The target is a cation transport ATPase from Alphaproteobacteria.

Target sequence: MALSSGGPVIVGPSGFCVDQAQSHEQGADAFVLLGSCASLSRSTDAERPAAKAVLTASVTPAASGAAPLSRSFKQLETYFRSEAGRAALSRSGNAATVKVVQTKVAGDVLLIELTDTAPLGANRVQARSWRALMQTRGRIVLLSVLGLASEPLNSTTMRMLASDFSAALRAANGGEAAG

Starting minibinder sequence: MKFFIVEYIYESKNGNLFYGAISSYGEDLKLLKVKKYVKDDILYIKVKYKEDGKIKEKTYKFKLN

A model of the two together, with the target as the first chain:
């Protein structure tokens, strides 16, 4: 999905397609939702993603004068564990429902595992999620892997989806300025 | 300096689930207030935040059908 404001082209990992109806742009901000290509096309083809999930990309410009995102990963790991950071990750804005389970730096991508026990959406989406925070094409992109409550995913599967999503996005956008 | 994200899940009268997120990245960010409401099948998300000591607001509109 090419954004009308410019910035990155949003693509999913293998088996995931953009849901245009649930995606939107506003100014330089964008939200892109991705689902199984099979589900979106009503196809019964043999190519299915490794797991059923909802993938999202939240796109925003970097603040004027901000350092490159990767230079802030250590600060962001500390921030996301703080009360303010957990509230920012919460579906309900409540830090008390969020636990940051682990963080990993994979090159220029910050991977975050969390649980959110907020009751909003608890019957539809899994409490566990993996996020990938990255920068490309002058934008900050937060990628999310959300499991379905009816078919929960284990942590390893979700992390691999988050990594595959970030890799697909990087590949479609020519890599970082150094690559 | 920080990042914030405001995620939301909205279930329509027809049982459809709408998922969305709003994010911002920068120096000295602080999320202050979030208002969420629906009017005429539009979900409004109003975000009040501080950036570099200044109060800022963003309003996002999402069509629910």
């Amino acid at each position: 999905m090419a954004l009308s404001s410019g910035g990155p082209v949003i693509v999913g990992p293998s088996g995931f397609c953009v849901d245009q109806a649930q995606s939107h742009e506003q100014g330089a901000d964008a939200f892109v939702l991705l689902g199984s290509c099979a589900s979106l096309s009503r196809s019964t083809d043999a190519e299915r993603p490794a797991a059923k999930a909802v993938l999202t990309a939240s796109v925003t410009p970097a603040a004027s004068g901000a350092a490159p995102l990767s230079r802030s990963f250590k600060q962001l790991e500390t921030y996301f564990r703080s009360e303010a950071g957990r509230a920012a990750l919460s579906r309900s804005g409540n830090a008390a429902t969020v636990k940051v389970v682990q963080t990993k730096v994979a090159g220029d991508v910050l991977l975050i595992e969390l649980t959110d026990t907020a009751p909003l959406g608890a019957n539809r989406v899994q409490a566990r999620s993996w996020r990938a925070l990255m920068q490309t094409r002058g934008r900050i992109v937060l990628l999310s892997v959300l499991g379905l409550a009816s078919e929960p995913l284990n942590s390893t599967t979700m992390r691999m989806l988050a990594s595959d999503f970030s890799a697909a996005l990087r590949a479609a956008n020519g890599g970082e300025a150094a690559g | 300096m920080k990042f914030f994200i405001v995620e939301y899940i909205y279930e329509s009268k027809n049982g459809n689930l709408f998922y969305g997120a709003i994010s911002s990245y920068g120096e000295d960010l602080k999320l202050l207030k979030v208002k969420k409401y629906v009017k005429d099948d539009i979900l409004y998300i109003k975000v009040k935040y501080k950036e570099d000591g200044k109060i800022k607001e963003k309003t996002y509109k999402f069509k629910l059908n």

All structures and binding effects described here are computed predictions, and none has been tested by experiment.

## Trial 1: K36Y

What does K36Y, in the binder's third strand, do to predicted binding?

It weakens predicted binding, so the starting design remains the template, the design on which the next substitution is made. K36 only grazes target R91, and the tyrosine variant cannot be placed reliably on the target. A bulky ring may fit poorly where a flexible lysine sits.

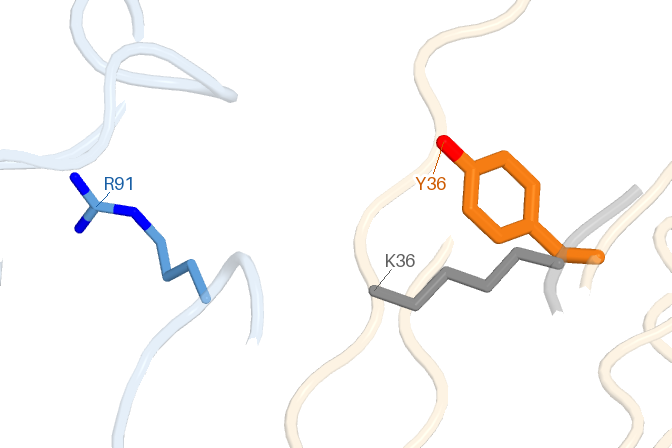
K36Y is overlaid on the earlier pose near target R91, with the old side chain gray, the new one orange and the target blue. The close-ups each come from a single predicted structure, whose polar contacts are dashed; a bond that most other predictions lack is treated as absent in the text.

## Trial 2: S23D

How does S23D in the second strand fare?

It scores below the template. S23 hydrogen-bonds to target S58, whereas the variant's binding position is uncertain. Aspartate may be costly here because it adds a charge and cannot donate a hydrogen bond as serine does.

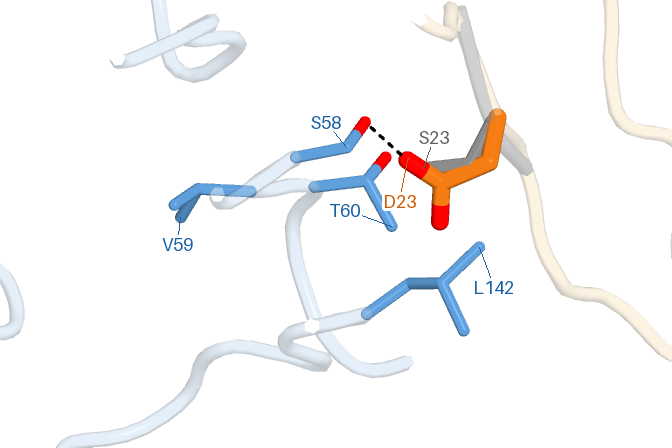
S23D is shown with target S58, V59, T60 and L142.

## Trial 3: F4A/L17I/A21G

What follows from F4A/L17I/A21G in the first two strands?

Predicted binding is weaker. In the template, F4 brushes target Y79 and A88, L17 rests against target R124, and A21 meets target F31. The variant has no dependable placement. Glycine may cost both packing and strand stability, but its share cannot be separated from the others.

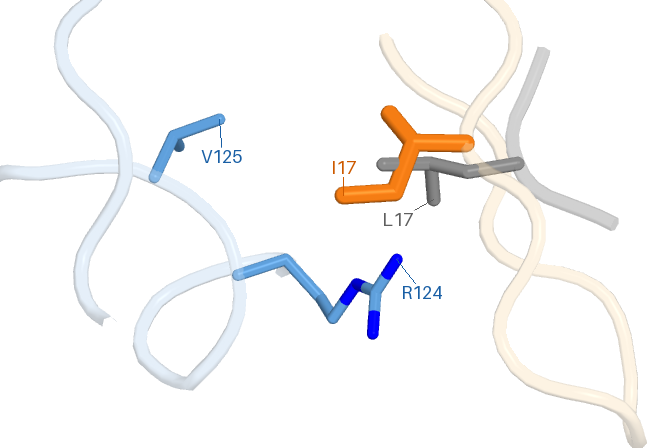
L17I is shown beside target R124 and V125.

## Trial 4: Y19P/F62L

How does Y19P/F62L, in the second and fifth strands, compare?

It scores about level with the template, which is retained. Y19 lies against target F31, T56 and L146, while proline meets target L33 instead. Binder L62 loses the phenylalanine's contact with target H24, but binder Y60 picks it up, and binder I9 leaves target R91. These gains and losses may roughly cancel.

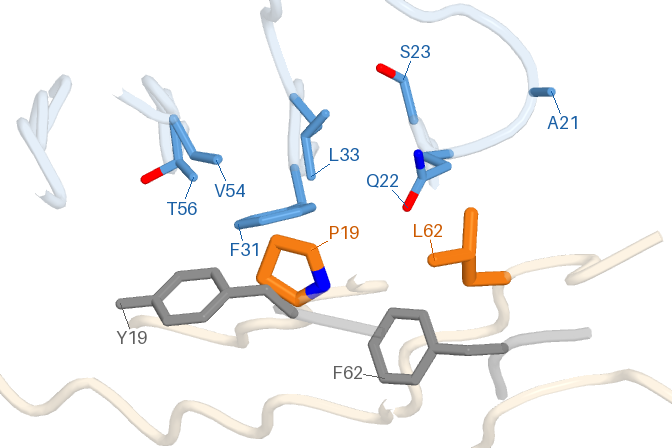
Y19P/F62L is shown with target residues including Q22, F31, L33 and T56.

## Trial 5: Y19F/K61T

What is the effect of Y19F/K61T in those same strands?

The pair is predicted to boost binding greatly and becomes the template. F19 keeps target F31 and L146, gives up target T56, and adds target L33, V54 and V125. Without its hydroxyl, the ring plausibly settles better into this hydrophobic patch.

Binder position 61 merely trades a faint contact with target Q26 for one with H24. Nearby, binder Y60 takes over target H24 as binder F62 shifts to target A21 and Q22. The contacts point toward F19, though neither substitution is tested alone.

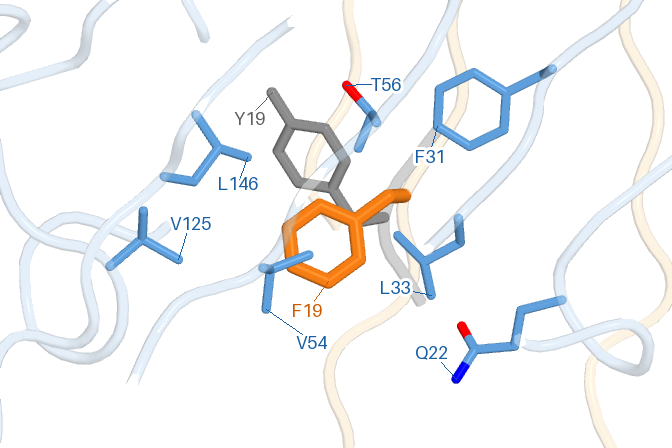
Y19F is shown among target residues including F31, L33, V54, V125 and L146.

## Trial 6: Y10E

Does Y10E in the first strand change the prediction?

Yes, it scores below the template. Neither side chain holds a steady contact with the target. Elsewhere, the binder gains contact with target L76 and a backbone hydrogen bond to A88, but loses packing against target I140, R91 and R124. The effect may be indirect, since glutamate favors strands less than tyrosine does.

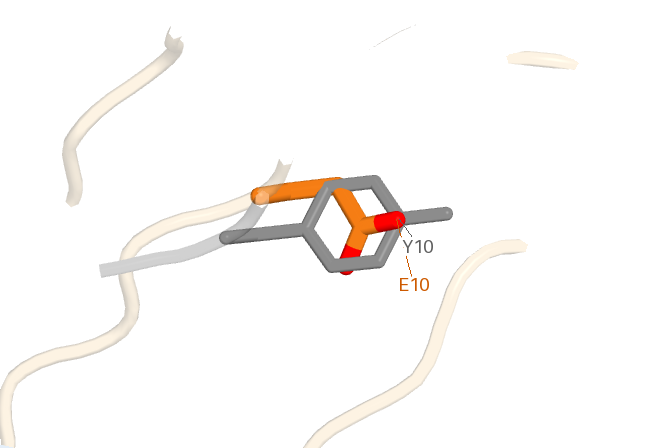
Y10E is shown with no target residue close enough to draw.

## Trial 7: S23I/Y25F

What happens when S23I/Y25F removes two hydroxyls from the second strand?

Predicted binding is much weaker. S23 hydrogen-bonds to target S58 and, through the backbone, to T60; isoleucine replaces these bonds with packing against target S58, V59, T60 and L142. F25 keeps target L69 and I140 but loses A62, and binder F19 loses target F31. The added nonpolar contact apparently fails to repay these losses.

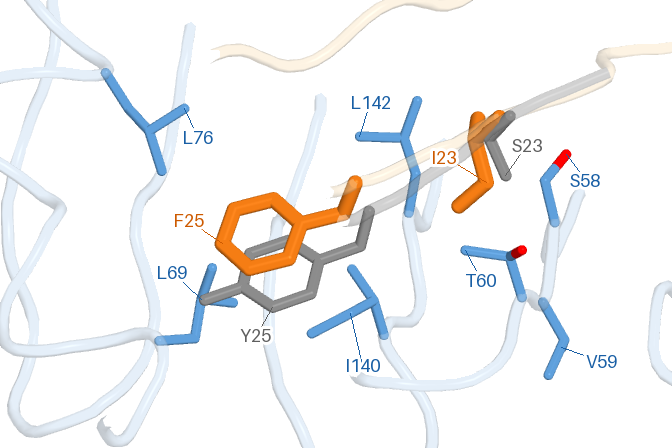
S23I/Y25F is shown with target residues including S58, T60, L69 and I140.

## Trial 8: V6F/G15Y/Y25V

Where does V6F/G15Y/Y25V stand against the template?

It scores far below it, with no trustworthy model of the complex. In the template, first-strand V6 skims target A88. In the second strand, G15 makes a backbone hydrogen bond to target R124, and Y25 covers target A62, L69 and I140. The new rings may crowd their sites while valine leaves a gap.

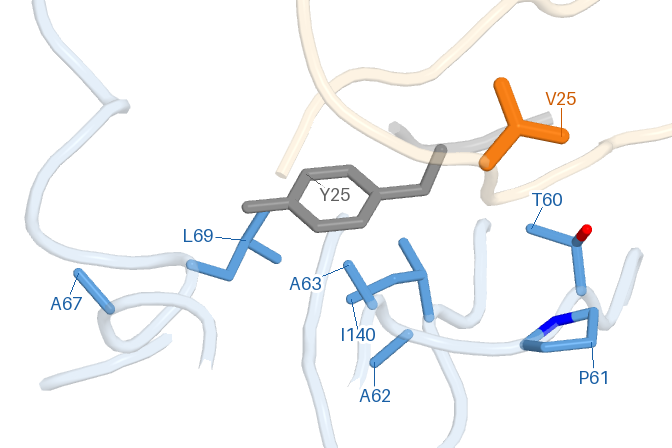
Y25V is overlaid on the earlier pose near target residues including A62, L69 and I140.

## Trial 9: F4Y/K36S/F62M

What does F4Y/K36S/F62M, spread over three strands, do?

It is predicted to diminish binding sharply. Beforehand, F4 lightly touches target Y79, K36 hydrogen-bonds to the backbone of target S90, and F62 leans on target A21 and Q22. Serine may be too short to replace the lysine, but the variant's placement is too uncertain to tell.

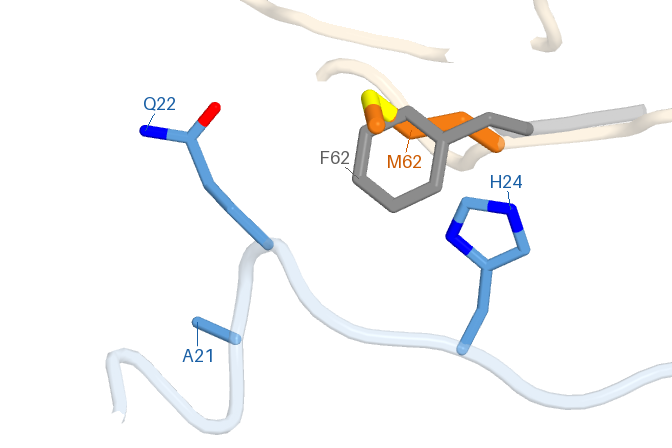
F62M is shown with target A21, Q22 and H24.

## Trial 10: A21S

How does the binder respond to A21S in its second strand?

Its predicted binding is much weaker. Serine keeps alanine's contact with target F31 and adds a hydrogen bond to target S58, while binder F62 moves from target A21 to F31. These contacts do not explain so large a drop.

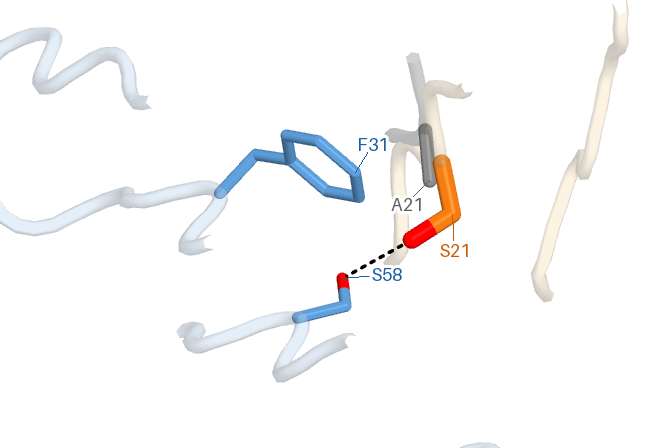
A21S is shown beside target F31 and S58.

## Trial 11: I5M/E11W/Y25L

What comes of I5M/E11W/Y25L in the first two strands?

The variant scores far below the template and lacks a convincing bound position. In the template, I5 meets target L142, E11 forms a salt bridge with target R124, and Y25 contacts target A62, L69 and I140. Removing a charge pair while reshaping two packing residues may disturb too much at once.

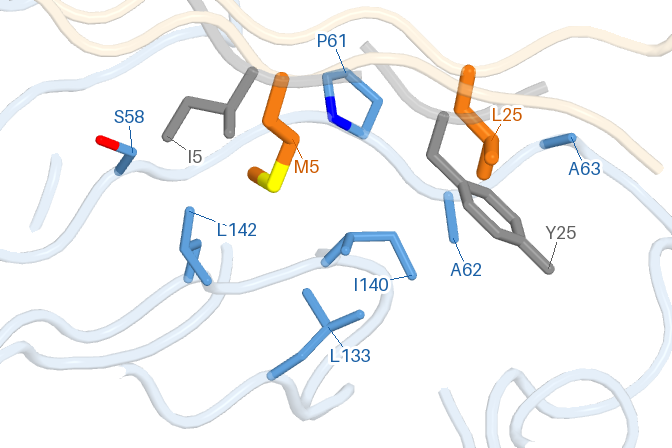
I5M/Y25L is shown with target residues including A62, L133, I140 and L142.

## Trial 12: M1W/F19L

How does M1W/F19L affect the design?

Predicted binding falls steeply. The terminal M1 lies against target Y79, and F19 fills the patch around target F31, L33 and L146. The new contacts cannot be established. Leucine may fit that patch less well than a flat ring, or the bulky tryptophan may be responsible.

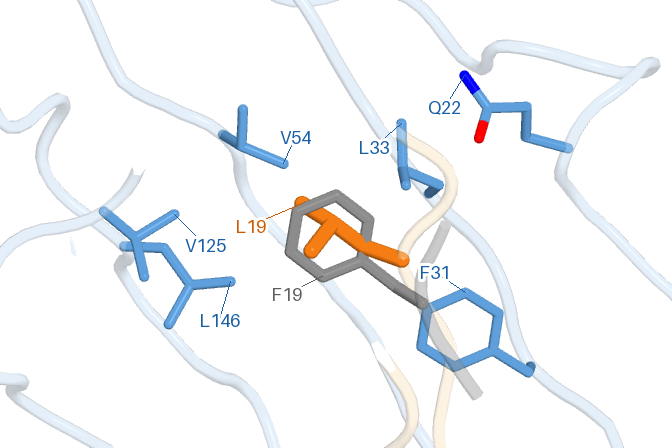
F19L is shown with target Q22, F31, L33, V54, V125 and L146.

## Trial 13: L29T

What is predicted for L29T in the third strand?

Binding is expected to be much weaker. Neither residue steadily touches the target, yet binder K58 loses its hydrogen bond to target T60, and binder F62 trades target A21 for H24. Leucine may support the binder's own fold in a way the smaller, polar threonine cannot.

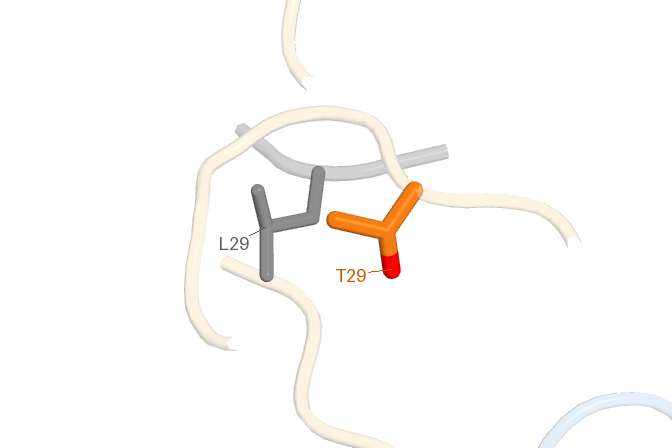
L29T is shown with no target residue in drawing range.

## Trial 14: E7P/I9S/E11S

What results from E7P/I9S/E11S along the first strand?

The design scores far below the template, and its docking is unresolved. The substitutions remove salt bridges from E7 to target R131 and from E11 to target R124, plus the isoleucine lying against target R91 and V125. Proline also lacks a backbone hydrogen-bond donor and may distort the strand.

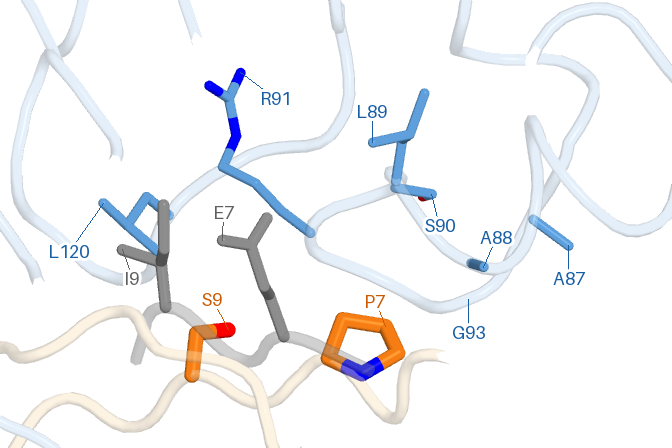
E7P/I9S is shown with target residues including A88, L89, R91 and L120.

## Trial 15: L17F

How does L17F, a larger side chain in the second strand, fare?

It is predicted to diminish binding greatly. Both residues rest against target R124. Farther away, binder Y60 gains target Q26, and binder F62 leaves target A21 and Q22 for H24. The ring may shift how the binder sits, though the local contact offers no explanation.

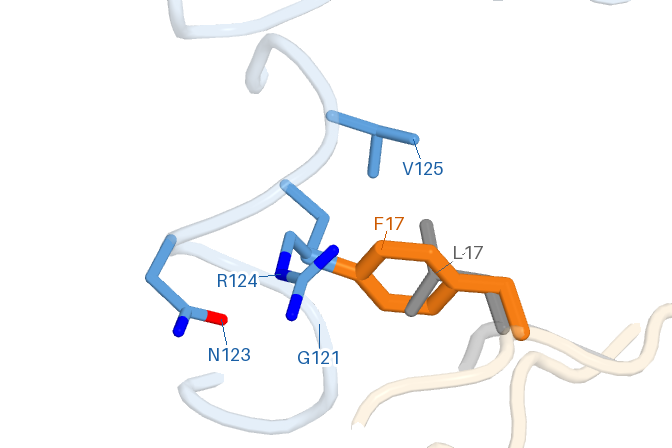
L17F is shown with target G121, N123, R124 and V125.

## Trial 16: E11L/A21S/E27D

What does the combination E11L/A21S/E27D do?

Predicted binding is stronger, and all three substitutions enter the template. L11 gives up the salt bridge to target R124 and only brushes target L120 and R124. S21 again touches target F31 and hydrogen-bonds to S58, while binder S23 loses its bonds to target S58 and T60. Binder loop position 27 shifts its faint contact from target A66 to A63.

Binder K2 gains target A66, and binder F3 exchanges target F80 for L69 and L76. Since A21S alone scores far lower, its effect appears to depend on the accompanying substitutions, perhaps through this repacking.

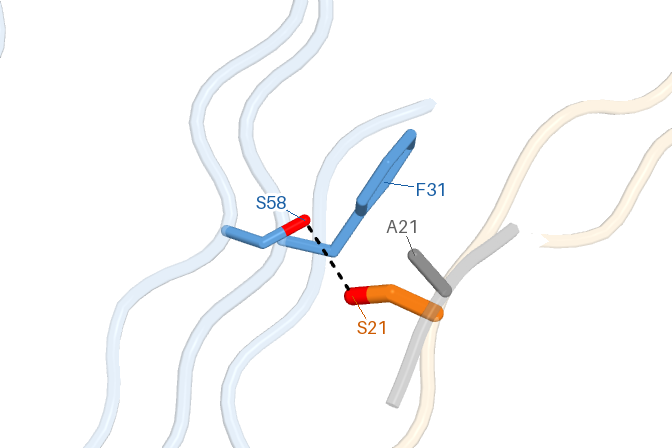
A21S is shown with target F31 and S58.

## Trial 17: I22V

What happens when I22V trims a second-strand side chain?

The variant scores above the template and replaces it. Neither residue has a lasting target contact, so the contacts leave the gain unexplained. Valine may fit better within the binder itself.

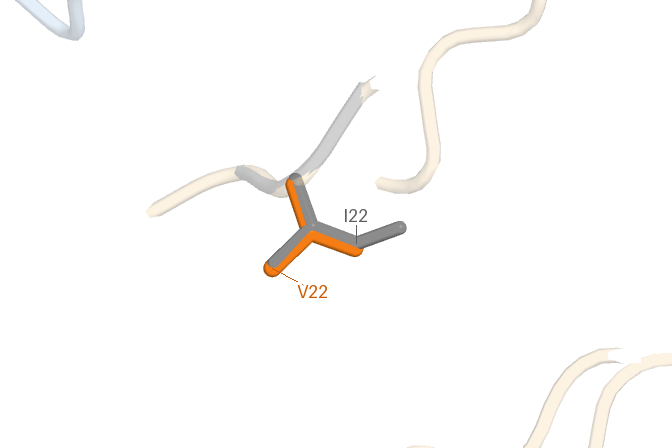
I22V is shown with no target residue near enough to draw.

## The resulting design

The best design is that of trial 17, carrying E11L/Y19F/A21S/I22V/E27D/K61T. It scores far above the starting design, and its interface is predicted with confidence.

Final sequence: MKFFIVEYIYLSKNGNLFFGSVSSYGDDLKLLKVKKYVKDDILYIKVKYKEDGKIKEKTYTFKLN

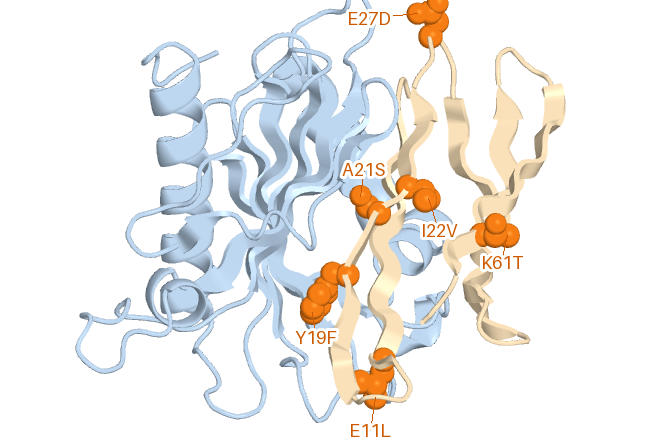
The whole final complex shows the target in pale blue, the binder in pale orange and the substituted side chains as orange spheres.

## What this target wants from a binder

The predictions favor hydrophobic side chains at two target patches. Binder F19 sets its ring among target F31, L33, V54, V125 and L146. At the other patch, binder F3 meets target L69, L76, L133 and I140, with binder I5 against target L142.

Between them, the predictions favor small residues, with a hydroxyl at binder position 23, which finally bonds to target D29 and T60. Binder S21 bonds to target S58 but is favored only alongside E11L/E27D. Other polar anchors are binder E7, whose acid pairs with target R131 and bonds to S144, and binder K36, whose long side chain reaches the backbone of target A87, A88 and S90. The salt bridge to target R124 appears dispensable.

In the binder, the predictions disfavor aspartate at 23, aromatic rings at 17 or 36, and polar replacements for Y10 or L29, even though those two lack steady target contacts. Every combination replacing Y25 also scores lower, although that position is never changed alone.